Nanobody edits against a DUF4923 family protein

The site on this DUF4923 family protein posed a mixed chemical problem. Apolar side chains from strands and loops lay among acidic residues and loop backbone, so a binder had to cover greasy surface without stranding polar groups away from water. All structures and binding outcomes described here were computed, and none was measured.

Target: MKKLKFLSYLIATLLMVTTVSCDDDDDDALPNNTSLLTASEWTGDKVYFQGMDVTNNPLSPIDVKSVKITFKSDGTYSGQIEGVSKSGTWEFNQTETQIIMDKDTNDELIADIKRLTSTEFWAEGDFAGVGEDVEIRFVH

Starting nanobody: EVQLVESGGGLVQAGGSLGLSCSASGLNFIFYVMGWYRQAPGKQREFVARITSSGSTEYADTVKGRFTISRDNAKNTVYLQMNSLKPEDTAVYYCSSDFLEVKQYWGQGTLVTVSS

Here is the predicted structure of the unmutated complex.
Amino acid sequence: MKKLKFLSYLIATLLMVTTVSCDDDDDDALPNNTSLLTASEWTGDKVYFQGMDVTNNPLSPIDVKSVKITFKSDGTYSGQIEGVSKSGTWEFNQTETQIIMDKDTNDELIADIKRLTSTEFWAEGDFAGVGEDVEIRFVH
Amino acid sequence: EVQLVESGGGLVQAGGSLGLSCSASGLNFIFYVMGWYRQAPGKQREFVARITSSGSTEYADTVKGRFTISRDNAKNTVYLQMNSLKPEDTAVYYCSSDFLEVKQYWGQGTLVTVSS
């Protein structure tokens, strides 16, 4: 039940254009994971399952490139997938190795951060809600 | 708990039309290929139609041109519009959901009877 509504955090809206200021030369904080994640809208690029790229598999249920998500430094996100829009909250775990979406709600999801750079964001979790991990790779 | 609940079955005369729907709960709908299968008495369950969340469809040859599958991702619902029905379409129709051939879920079925 809880996992059914998780997909909504994978969605961006047209009104949620990121305006995060790029102050990347600031030495008081080396580029940190929050600034990387919140810099601009992420677009889905690839889906991996059990180590295999399933992005263009005929059995793939979604067009991952339709997935857009924007994270804001205030701890909110907005996104869009396959015509469905949603927003909610996000935070890192204590070690910043995981992202926690919609914490303390029925839609809570914890995903492992596999890569986070200025251009790539890879997350792995039970996005389908059935105990099977999927890795979604985003770019911007 | 995943539940798929079909509705819309019934008795219809040959040449008629009938619409089926399937409501899904307990799963993250857009990650599933949704489909319809049918089973006539004494026969094996056979594929009828399937649809991805992005709208790509596939049909069994025996129903092409007569049946249309569609889905509403916001309502977690998949539909089967059946036109030009024939007595050989008589079967229990099952809603299915499939995640990358790893997880499959089935409804309990709805009976469609096409009288000649």

Residues are numbered sequentially along each chain, without an antibody scheme. Each variant was built on and compared with the template, the best design up to that point.

1. Val33Trp/Thr52Ser/Leu100Met changed all three binding loops (CDRs). Val33 and Thr52 had rested on target Pro61, and Leu100 on target Phe49. Predicted binding far surpassed that of the starting design, and this variant became the template. Trp33 lay against target Leu59 and Pro61 and hydrogen-bonded to the Leu59 backbone, Ser52 stayed on Pro61, and Met100 spanned target Phe49, Val54, Leu59 and Ser60. Binder Ser54 also gained a backbone hydrogen bond to Pro61. Fuller coverage of this loop probably helped, though no single edit could be credited.

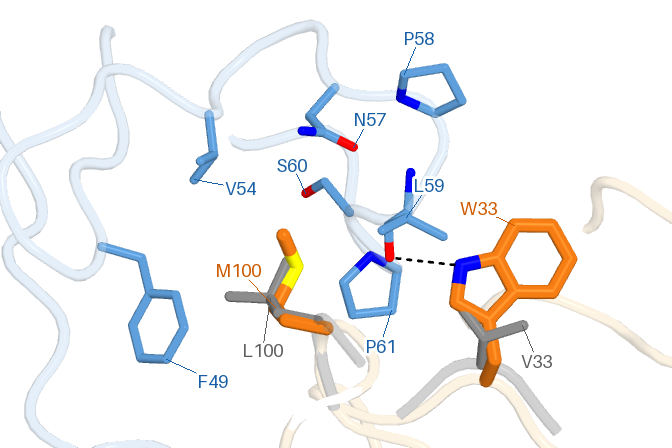
Leu100Met and Val33Trp near target Phe49, Val54, Leu59 and Pro61, with old side chains gray, new ones orange and target residues blue. Only one of the repeated predictions is pictured each time, with dashes for its possible hydrogen bonds; some don't hold up in repeat predictions, and the text doesn't count them.

2. In Gly26Trp/Glu101Asn/Lys103Met, the CDR1 glycine had made no lasting contact, while Glu101 and Lys103 in CDR3 had touched target Leu59 and Val130, respectively. With these edits, the binder was expected to bind far less avidly. Asn101 and Met103 kept the same partners and Trp26 found none, so the contacts left the loss unexplained.

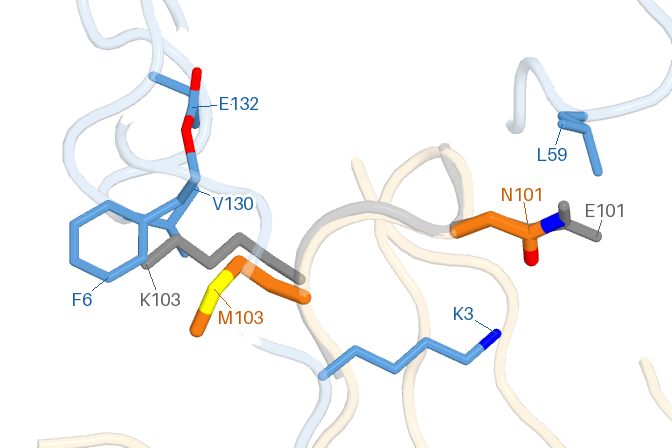
Lys103Met and Glu101Asn near target Leu59, Val130 and Glu132.

3. Leu27Asp/Ile30Leu/Lys103Leu replaced a CDR1 leucine with no steady partner, a CDR1 isoleucine on target Ile81, and the lysine on target Val130. In silico, affinity declined sharply relative to the template. Leu30 added target Val84 and Leu103 kept Val130, but Asp27 sat near target Asp107, and binder Phe31, Tyr32 and Met100 each lost some packing. Repulsion between the carboxylates may have contributed.

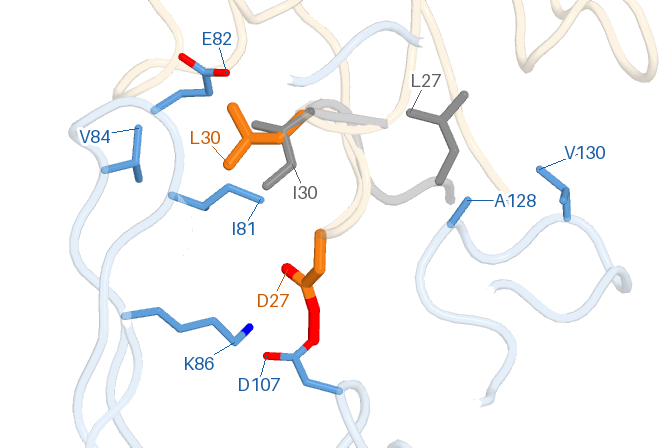
Ile30Leu and Leu27Asp near target Ile81, Val84 and Asp107.

4. Gly26Ile altered only the CDR1 glycine, which had no regular target contact. Modelled binding trailed that of the template by a wide margin. Ile26 also stayed clear, while binder Asn28 shifted its packing from target Ala128 to Phe127. Glycine allows backbone angles that other residues resist, and the loop may have needed that freedom.

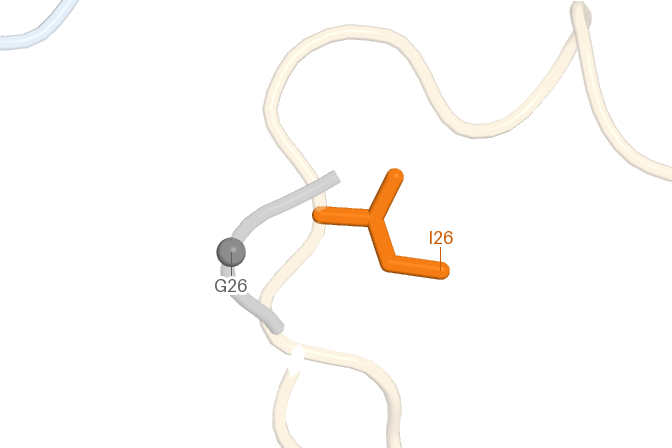
Gly26Ile, with no target residue close enough to be drawn.

5. Tyr105Phe removed the hydroxyl from a CDR3 ring that had grazed target Val130. The binder was predicted to bind much as before, and the template was kept. Phe105 settled against Val130, while binder Met100 lost touch with target Ser60. The hydroxyl apparently mattered little.

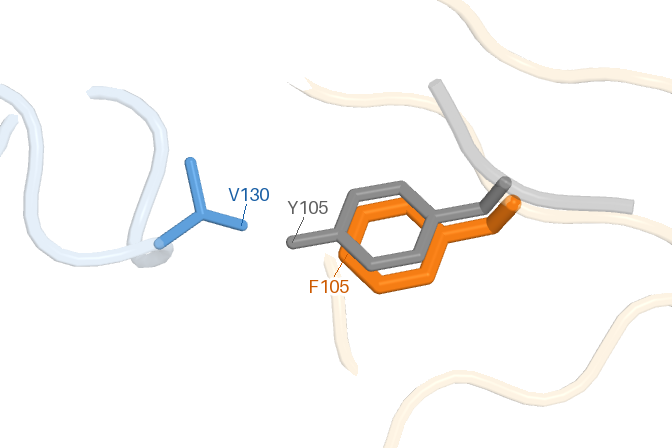
Tyr105Phe beside target Val130.

6. Ile30Leu/Lys103Arg/Tyr105Lys changed the isoleucine on target Ile81 and both CDR3 residues beside target Val130. Computed affinity fell far below that of the template. Leu30 again reached target Val84, and Arg103 hydrogen-bonded to the Val130 backbone and formed a salt bridge with target Glu132, whereas Lys105 had no stable partner. Losing the ring at 105 may have cost something, and exposed salt bridges often repay little, but the contacts gave no clear cause.

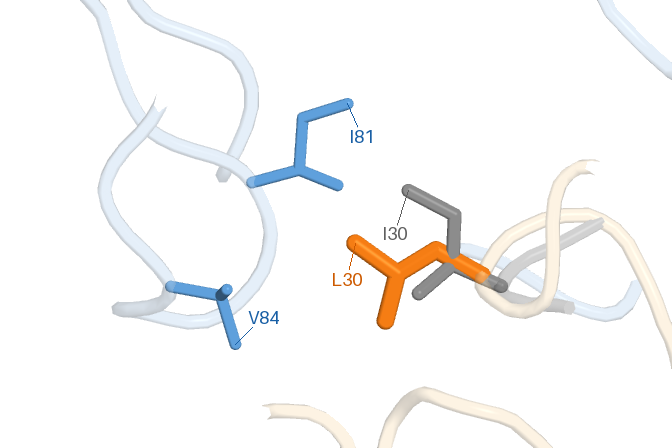
Ile30Leu beside target Ile81 and Val84.

7. Ser53Arg replaced a CDR2 serine that had hydrogen-bonded to the backbone of target Pro61 through both main chain and side chain. Predicted binding lagged far behind that of the template, and the binder could not be placed reliably. Arginine probably could not reproduce the short hydroxyl bond in so close an approach.

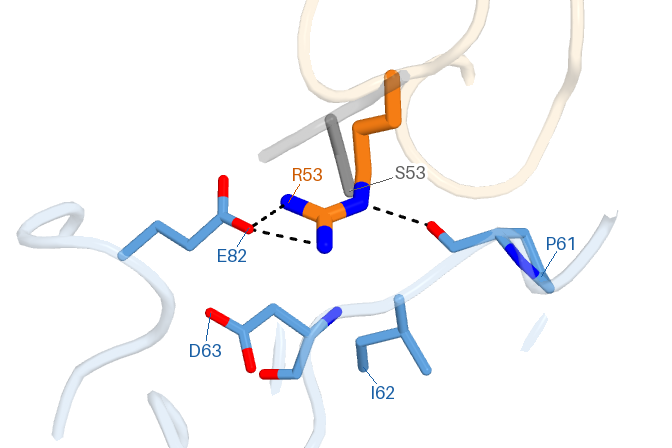
Ser53Arg near target Pro61, Ile62, Asp63 and Glu82.

8. Met100Gly removed the CDR3 side chain lying across target Phe49, Val54, Leu59 and Ser60. With this edit, the binder was expected to bind much less avidly, and no trustworthy complex emerged. Lost apolar burial and a floppier loop were both plausible causes.

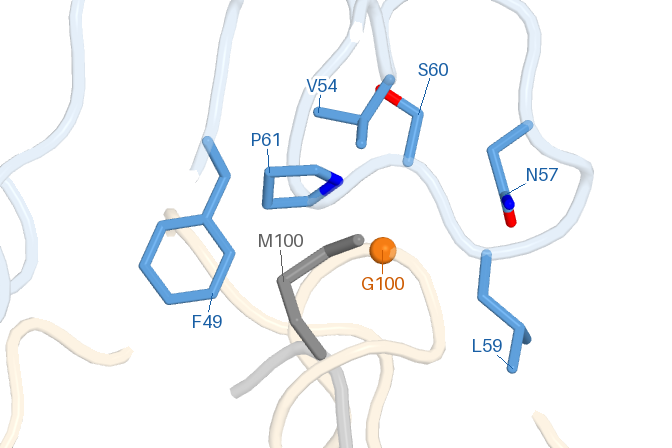
Met100Gly near target Phe49, Val54, Leu59 and Ser60.

9. Ser56Arg lengthened a CDR2 residue that had made no persistent contact. In silico, affinity improved, and the edit joined the template. Arg56 hydrogen-bonded to the backbone of target Pro58 and Ser60, although binder Met100 slipped off Ser60. The long side chain seemingly brought donors to carbonyls that serine could not reach.

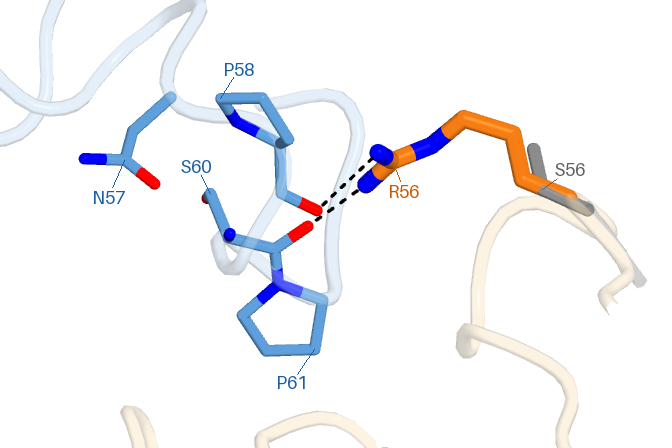
Ser56Arg near target Asn57, Pro58, Ser60 and Pro61.

10. Arg50Trp/Ser53Phe/Met100Phe put aromatic rings into CDR2 and CDR3. Arg50 had brushed target Leu59, Ser53 had bonded to target Pro61, and Met100 had covered target Phe49, Val54 and Leu59. Modelled binding fell far short of that of the template, with no dependable pose to inspect. Losing the serine hydroxyl or crowding the target loop could have been responsible.

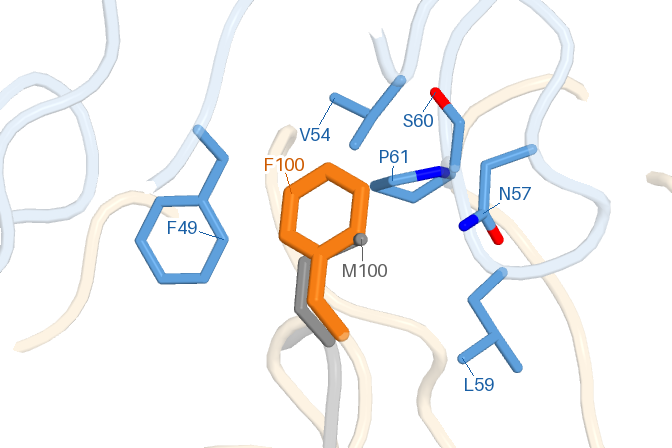
Met100Phe near target Phe49, Val54, Leu59 and Pro61.

11. Phe31Tyr/Ser54Tyr/Glu101Tyr placed a tyrosine in each CDR. Phe31 had sat against target Phe127, Ala128 and Ile136, Ser54 against target Pro61 and Ile62, and Glu101 against target Leu59. The binder was predicted to bind far less avidly, and its placement was uncertain. A hydroxyl in the apolar patch or bulk at position 54 might have been the trouble.

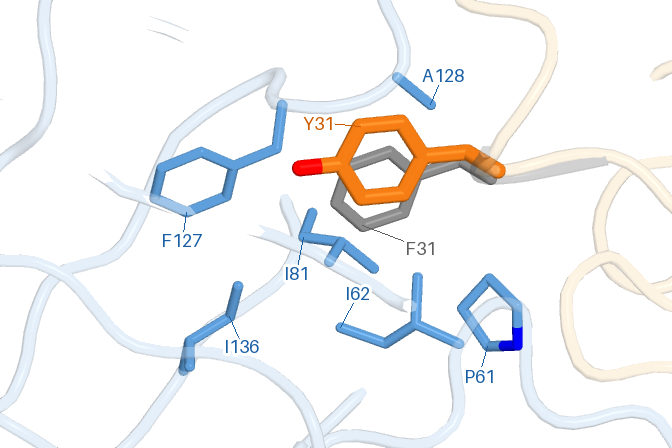
Phe31Tyr near target Ile62, Phe127, Ala128 and Ile136.

12. In Ile30Val/Tyr32Gln/Met100Asp, the isoleucine had touched target Ile62, Ile81 and Glu82, the CDR1 tyrosine had leaned on target Ala128 and bonded to its backbone, and the methionine had covered the target's Phe49 patch. Computed affinity dropped steeply relative to the template. Val30 retained only Ile81, Asp100 only Phe49, and Gln32 merely skimmed the surface. New contacts from binder Ser53 and Asn73 to Glu82 apparently could not offset the lost apolar packing.

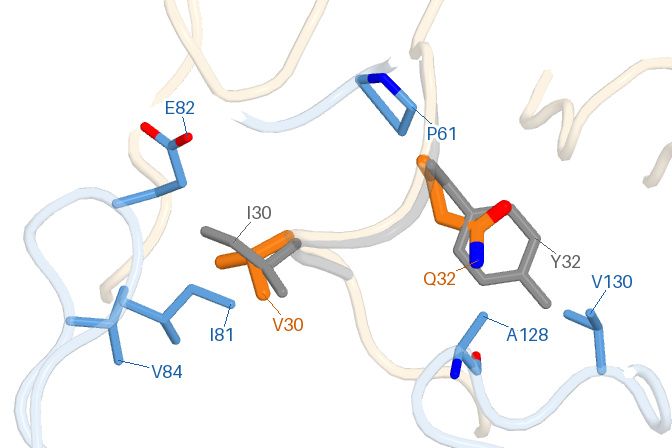
Ile30Val and Tyr32Gln near target Ile81, Ala128 and Val130, with the old binder laid onto the new pose.

13. Ile30Leu/Ser52Glu/Ser54Pro changed the same isoleucine and two CDR2 serines that had met target Pro61. Predicted binding trailed far behind that of the template, and no convincing pose was found. Proline lacks the amide hydrogen that Ser54 may have donated, and glutamate would have brought charge against the Pro61 ring, so either could have hurt.

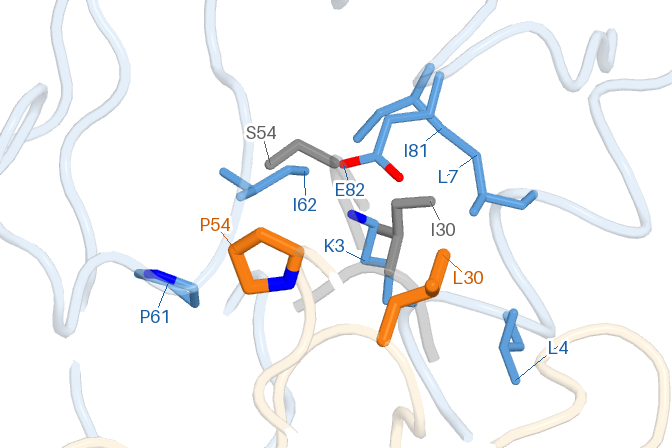
Ile30Leu and Ser54Pro near target Pro61, Ile62, Ile81 and Glu82.

14. Ile30Arg put a charge where isoleucine had met target Ile62, Ile81 and Glu82. With it, the binder was expected to bind much less avidly. Arg30 formed a salt bridge with Glu82 but gave up the apolar contacts, and binder Asn28 and Tyr32 lost their hydrogen bonds to the backbone of target Phe127 and Ala128. Despite some new packing elsewhere, the ion pair seemed a poor trade for a well-seated CDR1.

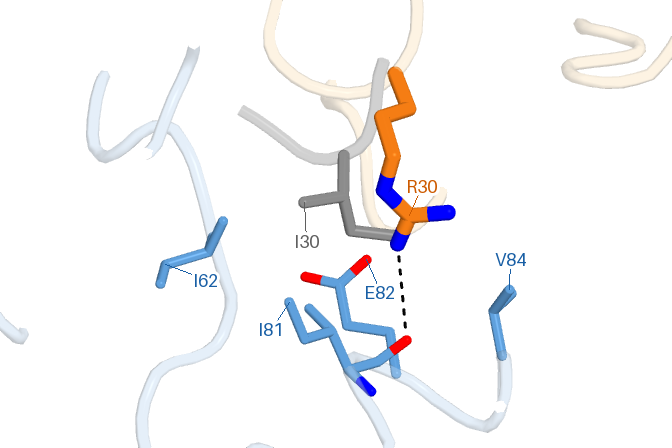
Ile30Arg near target Ile62, Ile81, Glu82 and Val84.

15. Ile30Leu, on its own, moved the branch point of that same side chain beside target Ile81. In silico, affinity was on par with the template, which was retained. Leu30 kept Ile81 and exchanged target Ile62 and Glu82 for Val84. Either isomer seemed to serve, suggesting that the accompanying edits caused the losses in variants 3, 6 and 13.

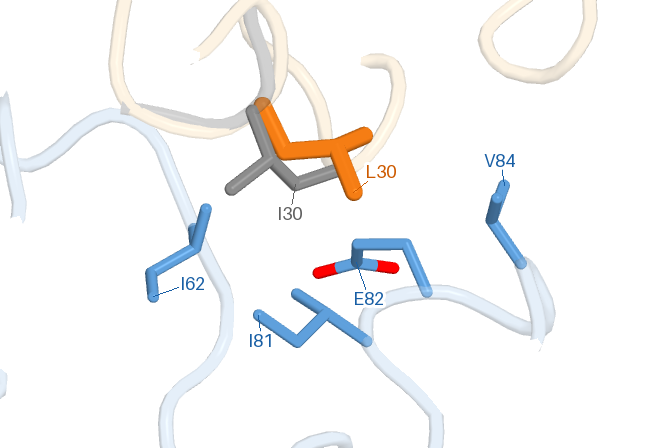
Ile30Leu near target Ile62, Ile81, Glu82 and Val84.

16. Phe31Trp/Tyr32Phe/Arg50Gln changed the CDR1 ring on target Phe127, Ala128 and Ile136, its neighbor bonded to Ala128, and the CDR2 arginine grazing target Leu59. Predicted binding surpassed that of the template, and all three edits were kept. Trp31 held the old contacts and added target Val47, Ile62 and Val134. Phe32 lost the hydrogen bond but lay on Ala128 and target Val130, binder Asn28 gained a backbone bond to Ala128, and Gln50 had no steady partner. The indole probably filled the apolar patch better, though its contribution was not isolated.

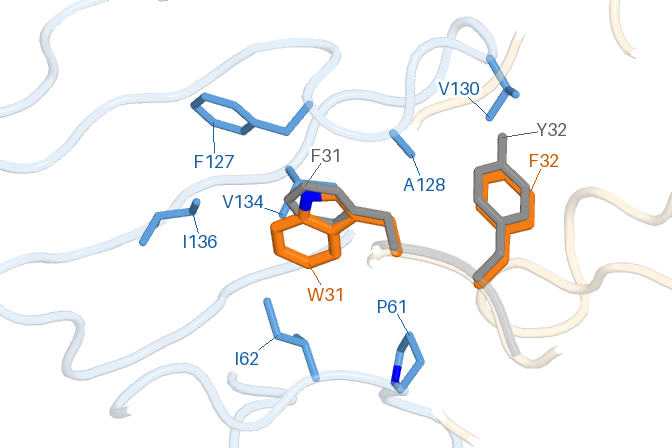
Phe31Trp and Tyr32Phe near target Ile62, Phe127, Ala128, Val130, Val134 and Ile136.

Variant 16 was the best design overall. It carried Phe31Trp/Tyr32Phe/Val33Trp/Arg50Gln/Thr52Ser/Ser56Arg/Leu100Met and was predicted to bind far better than the start, with a confidently modelled interface.

Final nanobody: EVQLVESGGGLVQAGGSLGLSCSASGLNFIWFWMGWYRQAPGKQREFVAQISSSGRTEYADTVKGRFTISRDNAKNTVYLQMNSLKPEDTAVYYCSSDFMEVKQYWGQGTLVTVSS

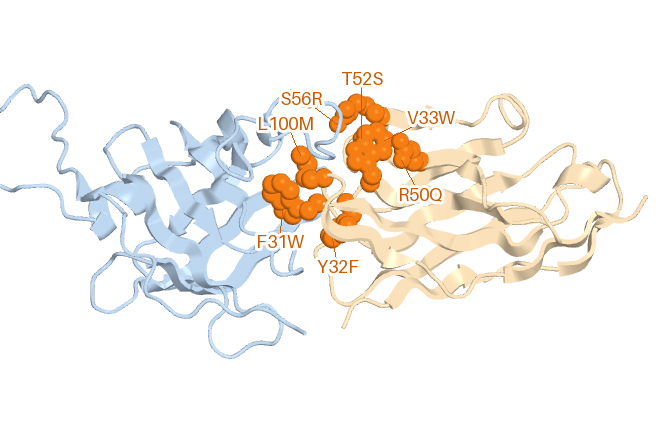
The final complex, with the target pale blue, the binder pale orange and side chains that differ from the start as orange spheres.

The predictions favored a binder that covered the target's apolar patches and hydrogen-bonded to its loop backbone. In CDR1, that meant isoleucine or leucine at 30 against target Ile81, tryptophan at 31 and phenylalanine at 32 around target Ala128, and tryptophan at 33 over target Pro61. In CDR3, it meant methionine at 100 across target Phe49 and Leu59, with either tyrosine or phenylalanine at 105. In CDR2, serines at 52 to 54 hugged target Pro61, while arginine at 56 reached the nearby backbone. Binder Asn28, Phe99 and Val102 also lined the interface but were never varied.

Single edits argued against isoleucine at 26, arginine at 30 or 53, and stripping the side chain from 100. Combined edits cautioned, less directly, against acidic residues at 27, 52 or 100 and against bulk or proline among the CDR2 serines. Neither variant that gained a salt bridge improved predicted binding, so the site's acidic residues looked less rewarding than its apolar surface and backbone.